Designing a minibinder for the dehydrogenase YdfG

A methionine stands at the very start of the target chain, and in the starting model the binder gathers around it, hydrogen bonding to its backbone. The target is YdfG, an NADP-dependent 3-hydroxy acid dehydrogenase from Verrucomicrobiota, possibly just one domain of it. Every structure and outcome here is a computed prediction, and none is a laboratory measurement.

The target sequence: MKLDERNALITGASAGIGREFARQLAGRARSLILVARREDRLSEVRDKLTQQRPSLTVHIRSTDLANLSEVEELTTWLEQENIHVDLLINNAGLGDSGPFAASDPRRNEQMMLVNMVALTSLTRRLLPQMIARKRGGILNVSSSAGFLPIPEFAVYAATKAYVTSFSEALRAERVHSLSRPGAN

The starting binder, 69 residues long: DDDDEEDEQEELQKKAQEAEAKILERRKKGKIKSDEELKEEAIKAFLELLNDSKLDAGIFIFEFPAPAD

Modelled complex:
């Protein structure tokens, strides 16, 4: 998949793996759409990337991915701005560790909303245009923690198992939806 | 069907797993000295595999050890 001249949306783009994806795509992309909670951190990333490559278009969008109405607003904004996402990088994720019986229920809920629900929602909202154009990629960031149950990481590991299983199912479904007309 | 075209998407995922394993082995041997350097090398290897593929579309998984070890 040629990465040159793609419009890439990256969640969790203000730090860590998401920021590194943005850094490495900046030399090839047509545009980046950087999504995270902290607008100030997103602006710092944008300013550095555009200083290094002035021809790069960088959009920033502050979004709390634990808030489903903000996820909807993000996709509505993409439509209003006529931004066609060619590569979706679902990188945003929350972690926690420790005995489950002592865990914070609110943190557990936020992990599920960000790691599973927002990822699913963004994928569902953006995938149809990629299928219609026969062009686009979804890159879901997972963890090796998602392959086996891990004591003291129960919710986190389960959310990453979700991401892996969801991605593999979509991959199999995509193969079927791309069947050639003559392949009876 | 005798046209045994391997799913190029699955082949890319296998190559990405192999590349990550090599990078992790280099980390264990002390050739990669920081977590930031590990992330940088892993992402670079994956993006090169993705860019070199002939796929125009796909669903891909990038796996990385959780930082909350």
């Amino acid at each position: 998949m040629k990465l040159d001249e793609r419009n890439a949306l990256i969640t969790g783009a203000s730090a860590g793996i998401g920021r590194e994806f943005a850094r490495q795509l900046a030399g090839r992309a047509r545009s980046l759409i950087l999504v995270a909670r902290r607008e100030d951190r997103l602006s710092e990333v944008r300013d550095k990337l555009t200083q290094q490559r002035p021809s790069l278009t960088v959009h920033i969008r502050s979004t709390d991915l634990a808030n489903l109405s903000e996820v909807e607003e993000l996709t509505t904004w993409l439509e209003q701005e006529n931004i066609h996402v060619d590569l979706l990088i679902n990188n945003a994720g929350l972690g926690d560790s420790g005995p489950f019986a002592a865990s914070d229920p609110r943190r557990n809920e936020q992990m599920m909303l960000v790691n599973m629900v927002a990822l699913t929602s963004l994928t569902r909202r953006l995938l149809p245009q990629m299928i219609a154009r026969k062009r686009g990629g979804i890159l879901n960031v997972s963890s090796s923690a998602g392959f086996l149950p891990i004591p003291e990481f129960a919710v986190y590991a389960a959310t990453k198992a979700y991401v892996t299983s969801f991605s593999e199912a979509l991959r199999a479904e995509r193969v079927h939806s791309l069947s050639r007309p003559g392949a009876n | 069907d005798d046209d045994d075209e391997e799913d190029e998407q699955e082949e890319l995922q296998k190559k990405a797993q192999e590349a990550e394993a090599k990078i992790l082995e280099r980390r264990k041997k002390g050739k990669i000295k920081s977590d930031e350097e590990l992330k940088e090398e892993a992402i670079k290897a994956f993006l090169e595999l993705l860019n070199d593929s002939k796929l125009d579309a796909g669903i891909f998984i990038f796996e990385f050890p959780a930082p909350a070890d």

The binder's second helix lies against target I17, F21 and L25, and a loop then passes target M1. Next comes a strand that pairs with the target's strand from G136 to N140, while the binder's first helix reaches target R171. Swaps are always in the binder, and target residues are always called such. Each candidate is compared with the current lead, initially the starting design.

Q: Does F46Y/N51S bring stronger predicted binding than the starting design?

A: No, predicted binding matches it, and the lead is unchanged. Both sites are in the second helix. Y46 rests on target L139 as the phenylalanine does. N51 packs against target L3 and hydrogen bonds to its backbone and to target R28, whereas the shorter serine only grazes them. Those asparagine contacts appear dispensable here.

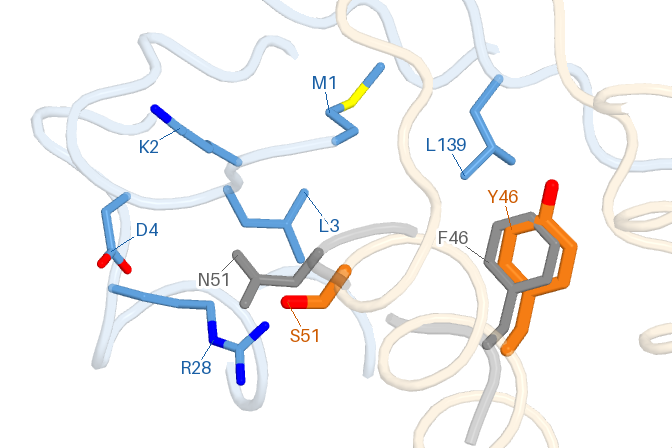
F46Y and N51S near target L139, L3 and R28, with old side chains gray, new ones orange and target residues blue. Only one of the repeated predictions is pictured each time, with dashes for its possible hydrogen bonds; the text counts only contacts that most of the models share.

Q: Is L47S/L55I/F60M predicted to bind better or worse than the current lead?

A: Far worse, with no reliable placement on the target. In the lead, L47 of the second helix sits against target L3, F21 and L25, loop residue L55 bonds through its backbone to target M1, and strand residue F60 covers target M1 and L139. Putting a small, polar serine against a greasy patch is a plausible cause, though the three swaps cannot be separated.

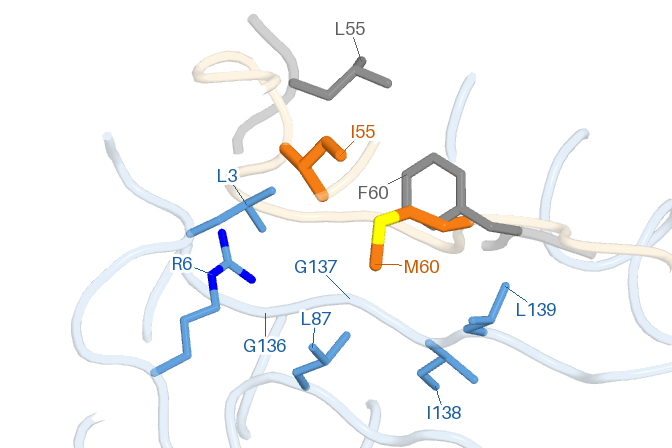
F60M and L55I near target L3, R6, I138 and L139.

Q: How would you classify the predicted effect of F64L/A68E on affinity: enhancing, neutral or detrimental?

A: Enhancing, and this becomes the current lead. In the loop after the strand, L64 keeps the phenylalanine's contact with target I17 and its backbone bond to target S142, and adds packing on target V141. Position 68 makes no lasting contact either way, so a better fit of leucine is the likelier explanation. Elsewhere, Q9 gains target H176 and A57 gains target L178, while L50 stops packing on target M1 and N51 lets go of target R28.

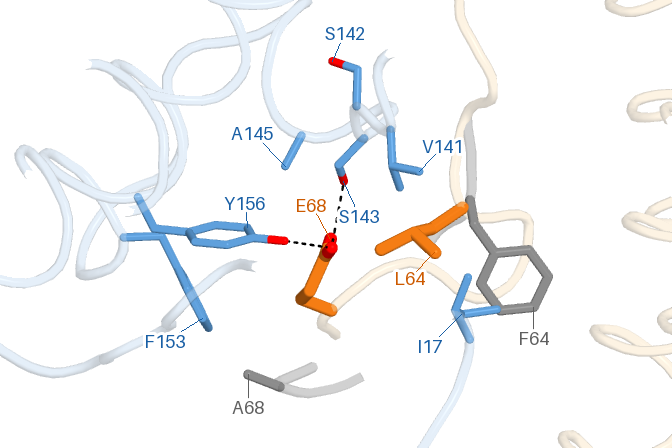
F64L and A68E, with target I17, V141 and S142 among the residues drawn.

Q: Should we expect stronger binding from Q9D/I43N/F60Q?

A: No, predicted binding weakens sharply, and the model finds no trustworthy arrangement. In the lead, Q9 of the first helix touches target R171 and H176, I43 of the second lies among target I17, E20, F21 and Q24, and F60 rests on target M1 and L139. Replacing two hydrophobic side chains with amides probably leaves nonpolar target surface poorly covered.

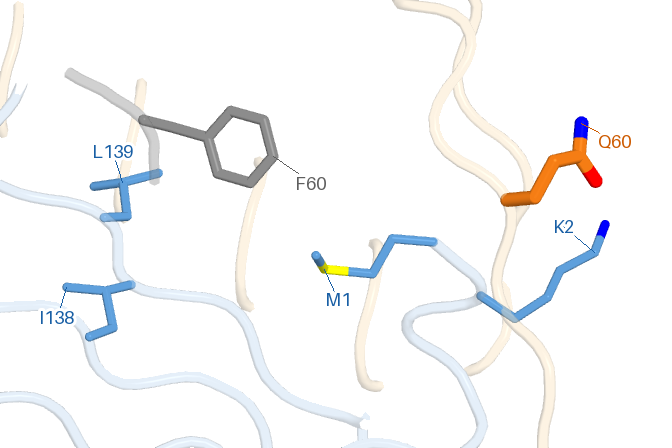
F60Q laid onto the earlier design's pose, near target M1, I138 and L139.

Q: Does S53D/L64E leave the modelled binding better or worse?

A: Much worse, with no dependable bound structure. Loop residue S53 hydrogen bonds to the backbone of target M1, and aspartate lacks its hydroxyl donor. L64 lies against target I17 and V141, which offer a glutamate no compensation for shedding water. Either swap could be responsible.

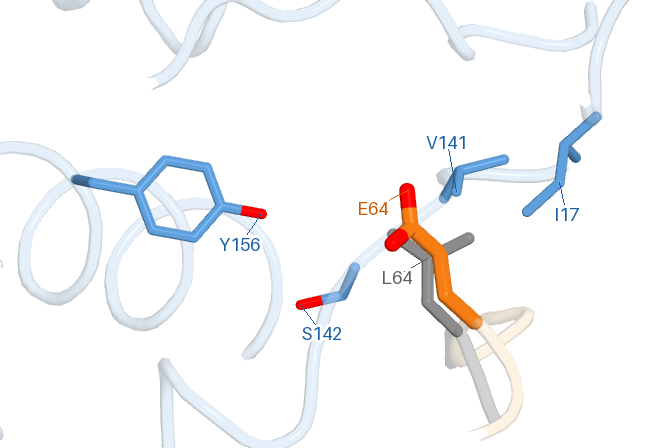
L64E near target I17, V141 and S142.

Q: Is E40K/I59V/I61V enhancing, neutral or detrimental for predicted affinity?

A: Neutral, so the lead stays. In the second helix, K40 removes a like-charge pairing with target E20. On the strand, V59 keeps target I138, S167, L170 and R171, adding a hydrogen bond to the last but losing target H176. V61 merely brushes target T164 and S167, where isoleucine packs. Relief of repulsion may be offset by thinner packing.

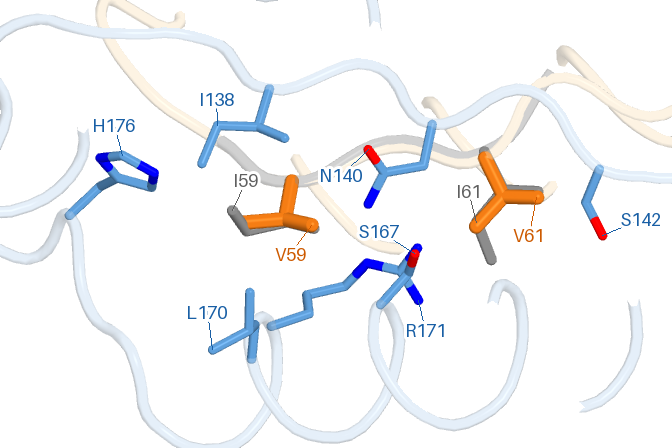
I59V and I61V near target I138, S167, L170 and R171.

Q: Does D3E/F46K strengthen binding in the prediction?

A: No, it weakens greatly, and the binder shifts position. D3, near the binder's N-terminus, forms a salt bridge with target R174, but the longer glutamate finds no stable partner. K46 still touches target L139, though it brings a charge where an aromatic ring met a leucine, which may be costly. Q9 also loses target H176, and new contacts with target M1, K2 and K134 evidently do not compensate.

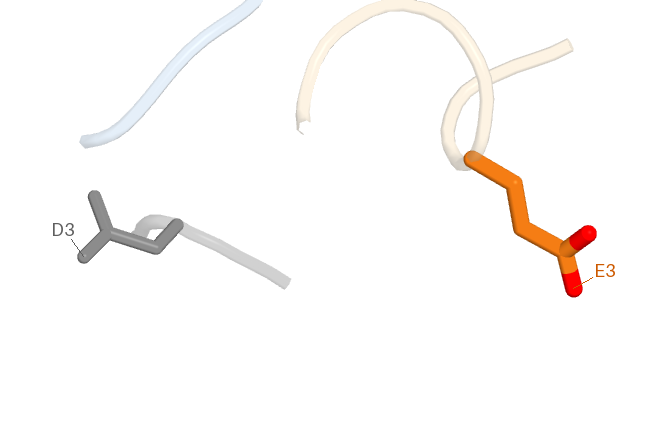
D3E with the old binder laid onto the new pose, and no target residue close enough to draw.

Q: Is E6K/Q9M/D56S expected to bind better or worse than the current lead?

A: Far worse. Loop residue D56 forms a salt bridge and a hydrogen bond with target R6, and serine loses both. M9 keeps target R171 but gives up glutamine's packing and hydrogen bond with target H176. Position 6 goes from skimming target R171 and R174 to no regular contact, perhaps because lysine is repelled. Together these suggest a loss of polar complementarity around the target's arginines.

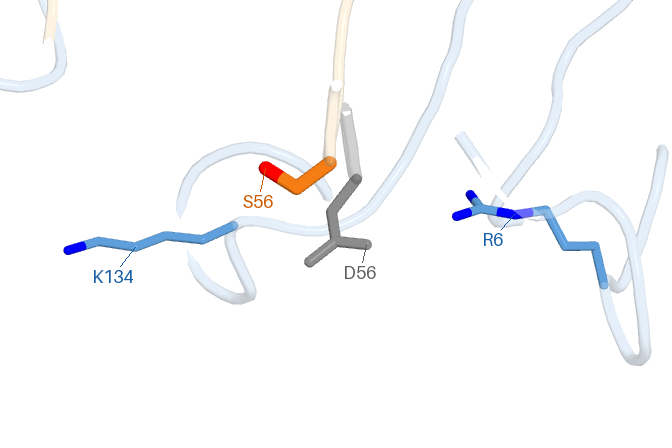
D56S near target R6 and K134.

Q: Where does I59Q/F62S fall for predicted affinity: enhancing, neutral or detrimental?

A: Strongly detrimental, with no convincing complex. Both sites are on the strand, where I59 packs against target I138, L170 and their neighbors, and F62 against target F21, L139 and V141. Backbone pairing remains chemically possible, so the result suggests that the strand also needs nonpolar side chains to hold it in place.

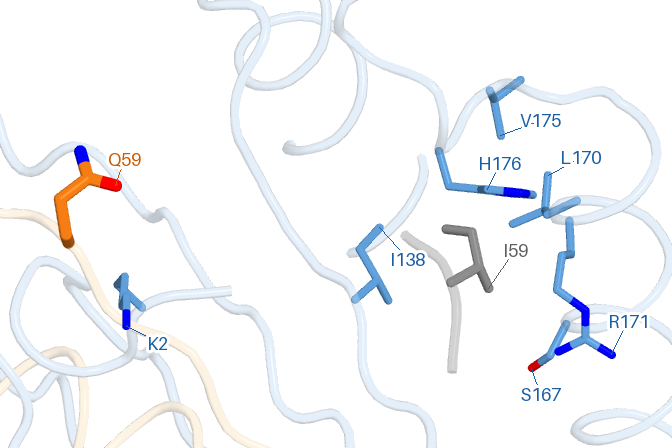
I59Q laid onto the earlier design's pose, near target I138, S167, L170 and R171.

Q: Does Q9H/L50E give stronger computed binding?

A: No, it is much weaker, and the binder's placement becomes uncertain. Histidine changes the shape of the group meeting target R171 and H176. L50, late in the second helix, makes only a steady backbone bond to target M1 in the lead, so its contacts explain little. A charge may be unwelcome so near target M1 and L3, or may disturb the binder's own fold.

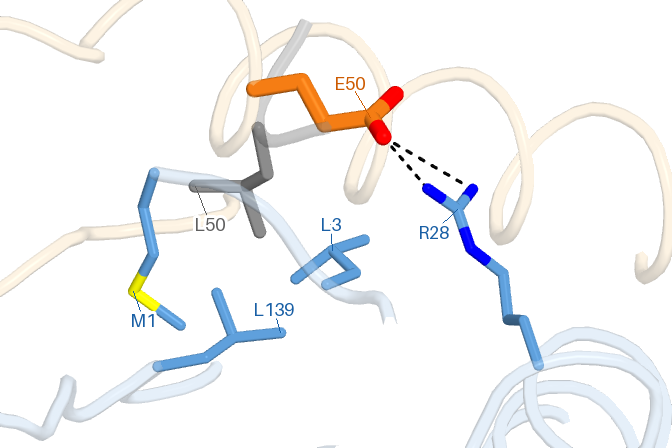
L50E near target M1, L3 and L139.

Q: Better or worse: what is predicted for D2T/D56I/E63K?

A: Far worse, and no bound position is credible. All three are loop residues. In the lead, D2 forms salt bridges with target R174 and R180, D56 forms one with target R6, and E63 lies against target F147. Threonine and isoleucine cannot make salt bridges, so losing the aspartates is the more natural suspect.

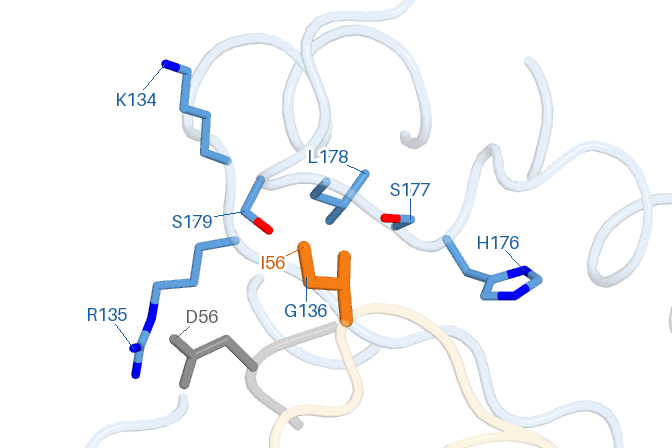
D56I laid onto the earlier design's pose, near target K134, R135 and G136.

Q: Would you call the modelled effect of Q13E/L55Y/F62Y enhancing, neutral or detrimental?

A: Heavily detrimental, again without a reliable structure. Q13 in the first helix hardly reaches target R171, and L55 meets target M1 through its backbone. F62 has the most side-chain packing to lose, and an added hydroxyl may fit poorly among target F21, L139 and V141. That remains an inference, since the other swaps come with it.

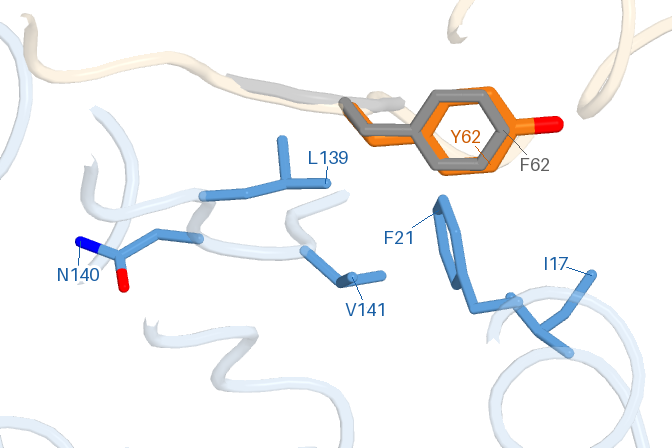
F62Y near target F21, L139 and V141.

Q: Does E6L/I59V/E63K bring stronger predicted binding than the current lead?

A: Yes, and it takes over as lead. L6 packs against target R171 and R174, which glutamate only skims, plausibly using the hydrocarbon stretches of those arginines. K63 keeps target F147 and adds target S143. V59 retains target S167, L170 and R171 and hydrogen bonds to the last, but loses target I138 and H176. Both I59V and E63K have appeared in candidates that brought no gain, so accompanying swaps matter, and no single one earns the credit.

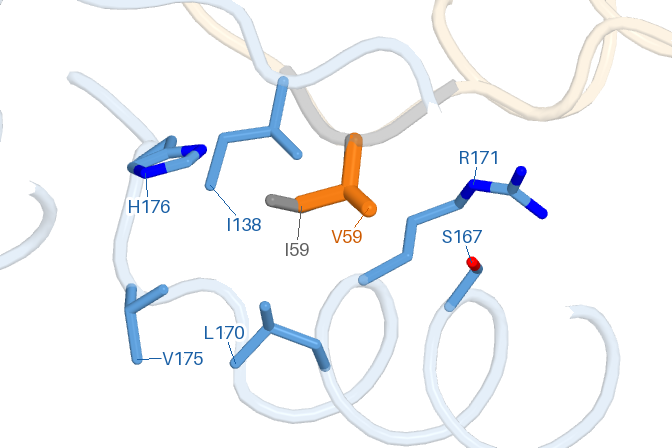
I59V near target I138, S167, L170 and R171.

Q: Does E5Q/I43W/N51D leave predicted binding better or worse?

A: Much worse, with no secure docking position. E5 is peripheral, and N51 hydrogen bonds to the backbone of target L3, although serine was tolerated there earlier. I43 nests among target I17, E20, F21 and Q24, where tryptophan may simply be too large. Taken with the asparagine candidate, this suggests a site that is particular about both size and polarity.

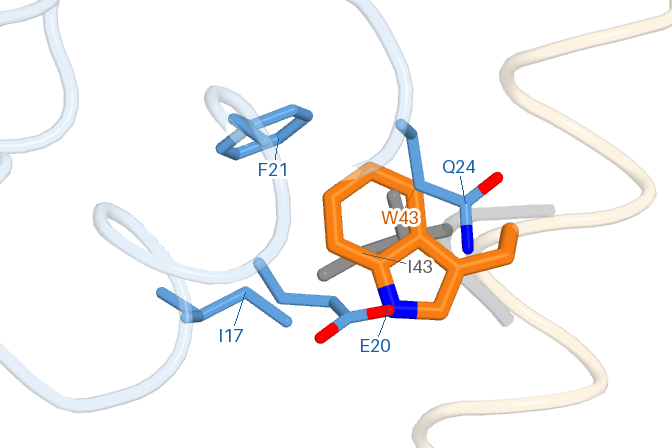
I43W among target I17, E20, F21 and Q24.

Q: For computed affinity, is N51H/L55F enhancing, neutral or detrimental?

A: Detrimental, by a wide margin, and the local contacts do not explain it. H51 keeps target L3 and adds target M1 and R28, while F55 preserves the backbone bond to target M1. The losses are distant: D3 parts from target R174, L6 from target R171, and Q13 loses a hydrogen bond to that same arginine. A richer set of contacts at the swapped site does not guarantee a better design.

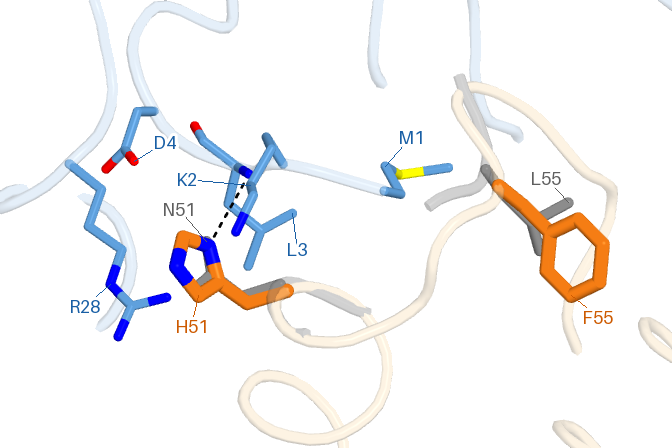
N51H and L55F near target M1, L3 and R28.

Q: Is stronger binding predicted for E40K/A57Q?

A: Yes, and this is the new lead. K40 keeps its contacts with target E20 and Q24 while removing the acid that faced E20. At the start of the strand, A57 touches target H176, whereas the longer Q57 packs on target K134 and R135 and hydrogen bonds to target R174. K39 also gains target E20, and V59 regains target I138. Charge relief and added reach may both help, though E40K was earlier part of a neutral candidate.

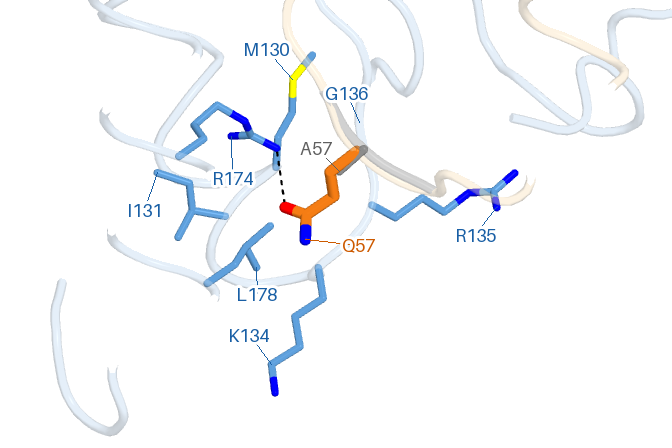
A57Q near target K134, R135 and R174.

Q: Is E5L/Q57R expected to bind better or worse than the current lead?

A: Neither, as predicted binding looks about equal, and the lead stands. Position 5 has no persistent contact with either side chain. R57 keeps target K134 and trades target R135 and R174 for target G136 and H176, hydrogen bonding to the histidine. This position seems to accept more than one long polar side chain.

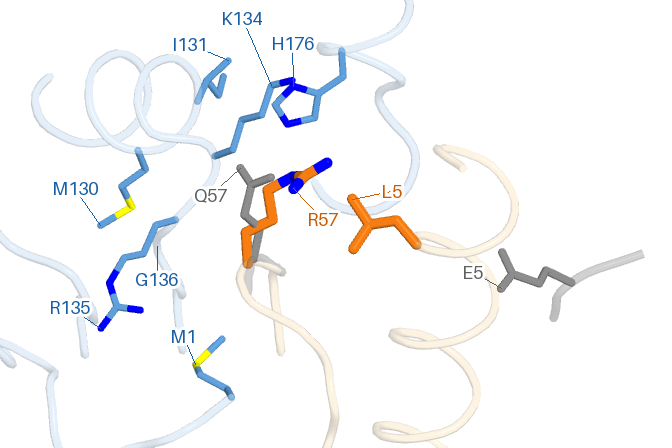
Q57R and E5L, with target K134, G136 and H176 among the residues drawn.

The best design overall therefore carries E6L/E40K/A57Q/I59V/E63K/F64L/A68E. It is predicted to bind far better than the start, and its interface is modelled with confidence.

The final sequence: DDDDELDEQEELQKKAQEAEAKILERRKKGKIKSDEELKKEAIKAFLELLNDSKLDQGVFIFKLPAPED

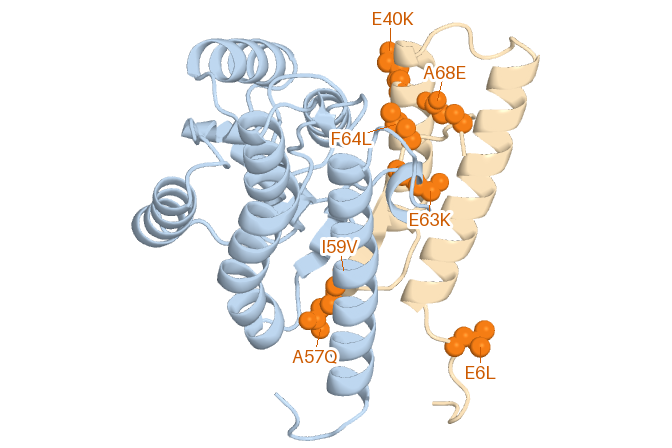
The whole final complex, with the target pale blue, the binder pale orange and side chains that differ from the start as orange spheres.

What does this target want from a binder? The predictions favor a strand, binder residues 58 to 62, paired with the target's backbone from G136 to S142 and lined with nonpolar side chains: valine or isoleucine at 59, phenylalanine at 60 and 62, and isoleucine at 61. They favor a hydrophobic helix face, with I43, an aromatic residue at 46, and L47 covering target I17, F21, L139, L3 and L25. Leucine at 64 adds to the cover of target I17, and L50, S53 and L55 hold the backbone of target M1.

Around that core, the predictions favor aspartate at 56 for target R6, glutamine at 9 and leucine at 6 near target R171, a long polar side chain at 57, and lysines at 40 and 63, beside target E20 and F147. They disfavor polar or charged replacements in the hydrophobic core, extra bulk at 43, 55 and 62, and loss of the aspartates that pair with target arginines. Because every candidate combines swaps, these preferences are better supported as a pattern than at any single position.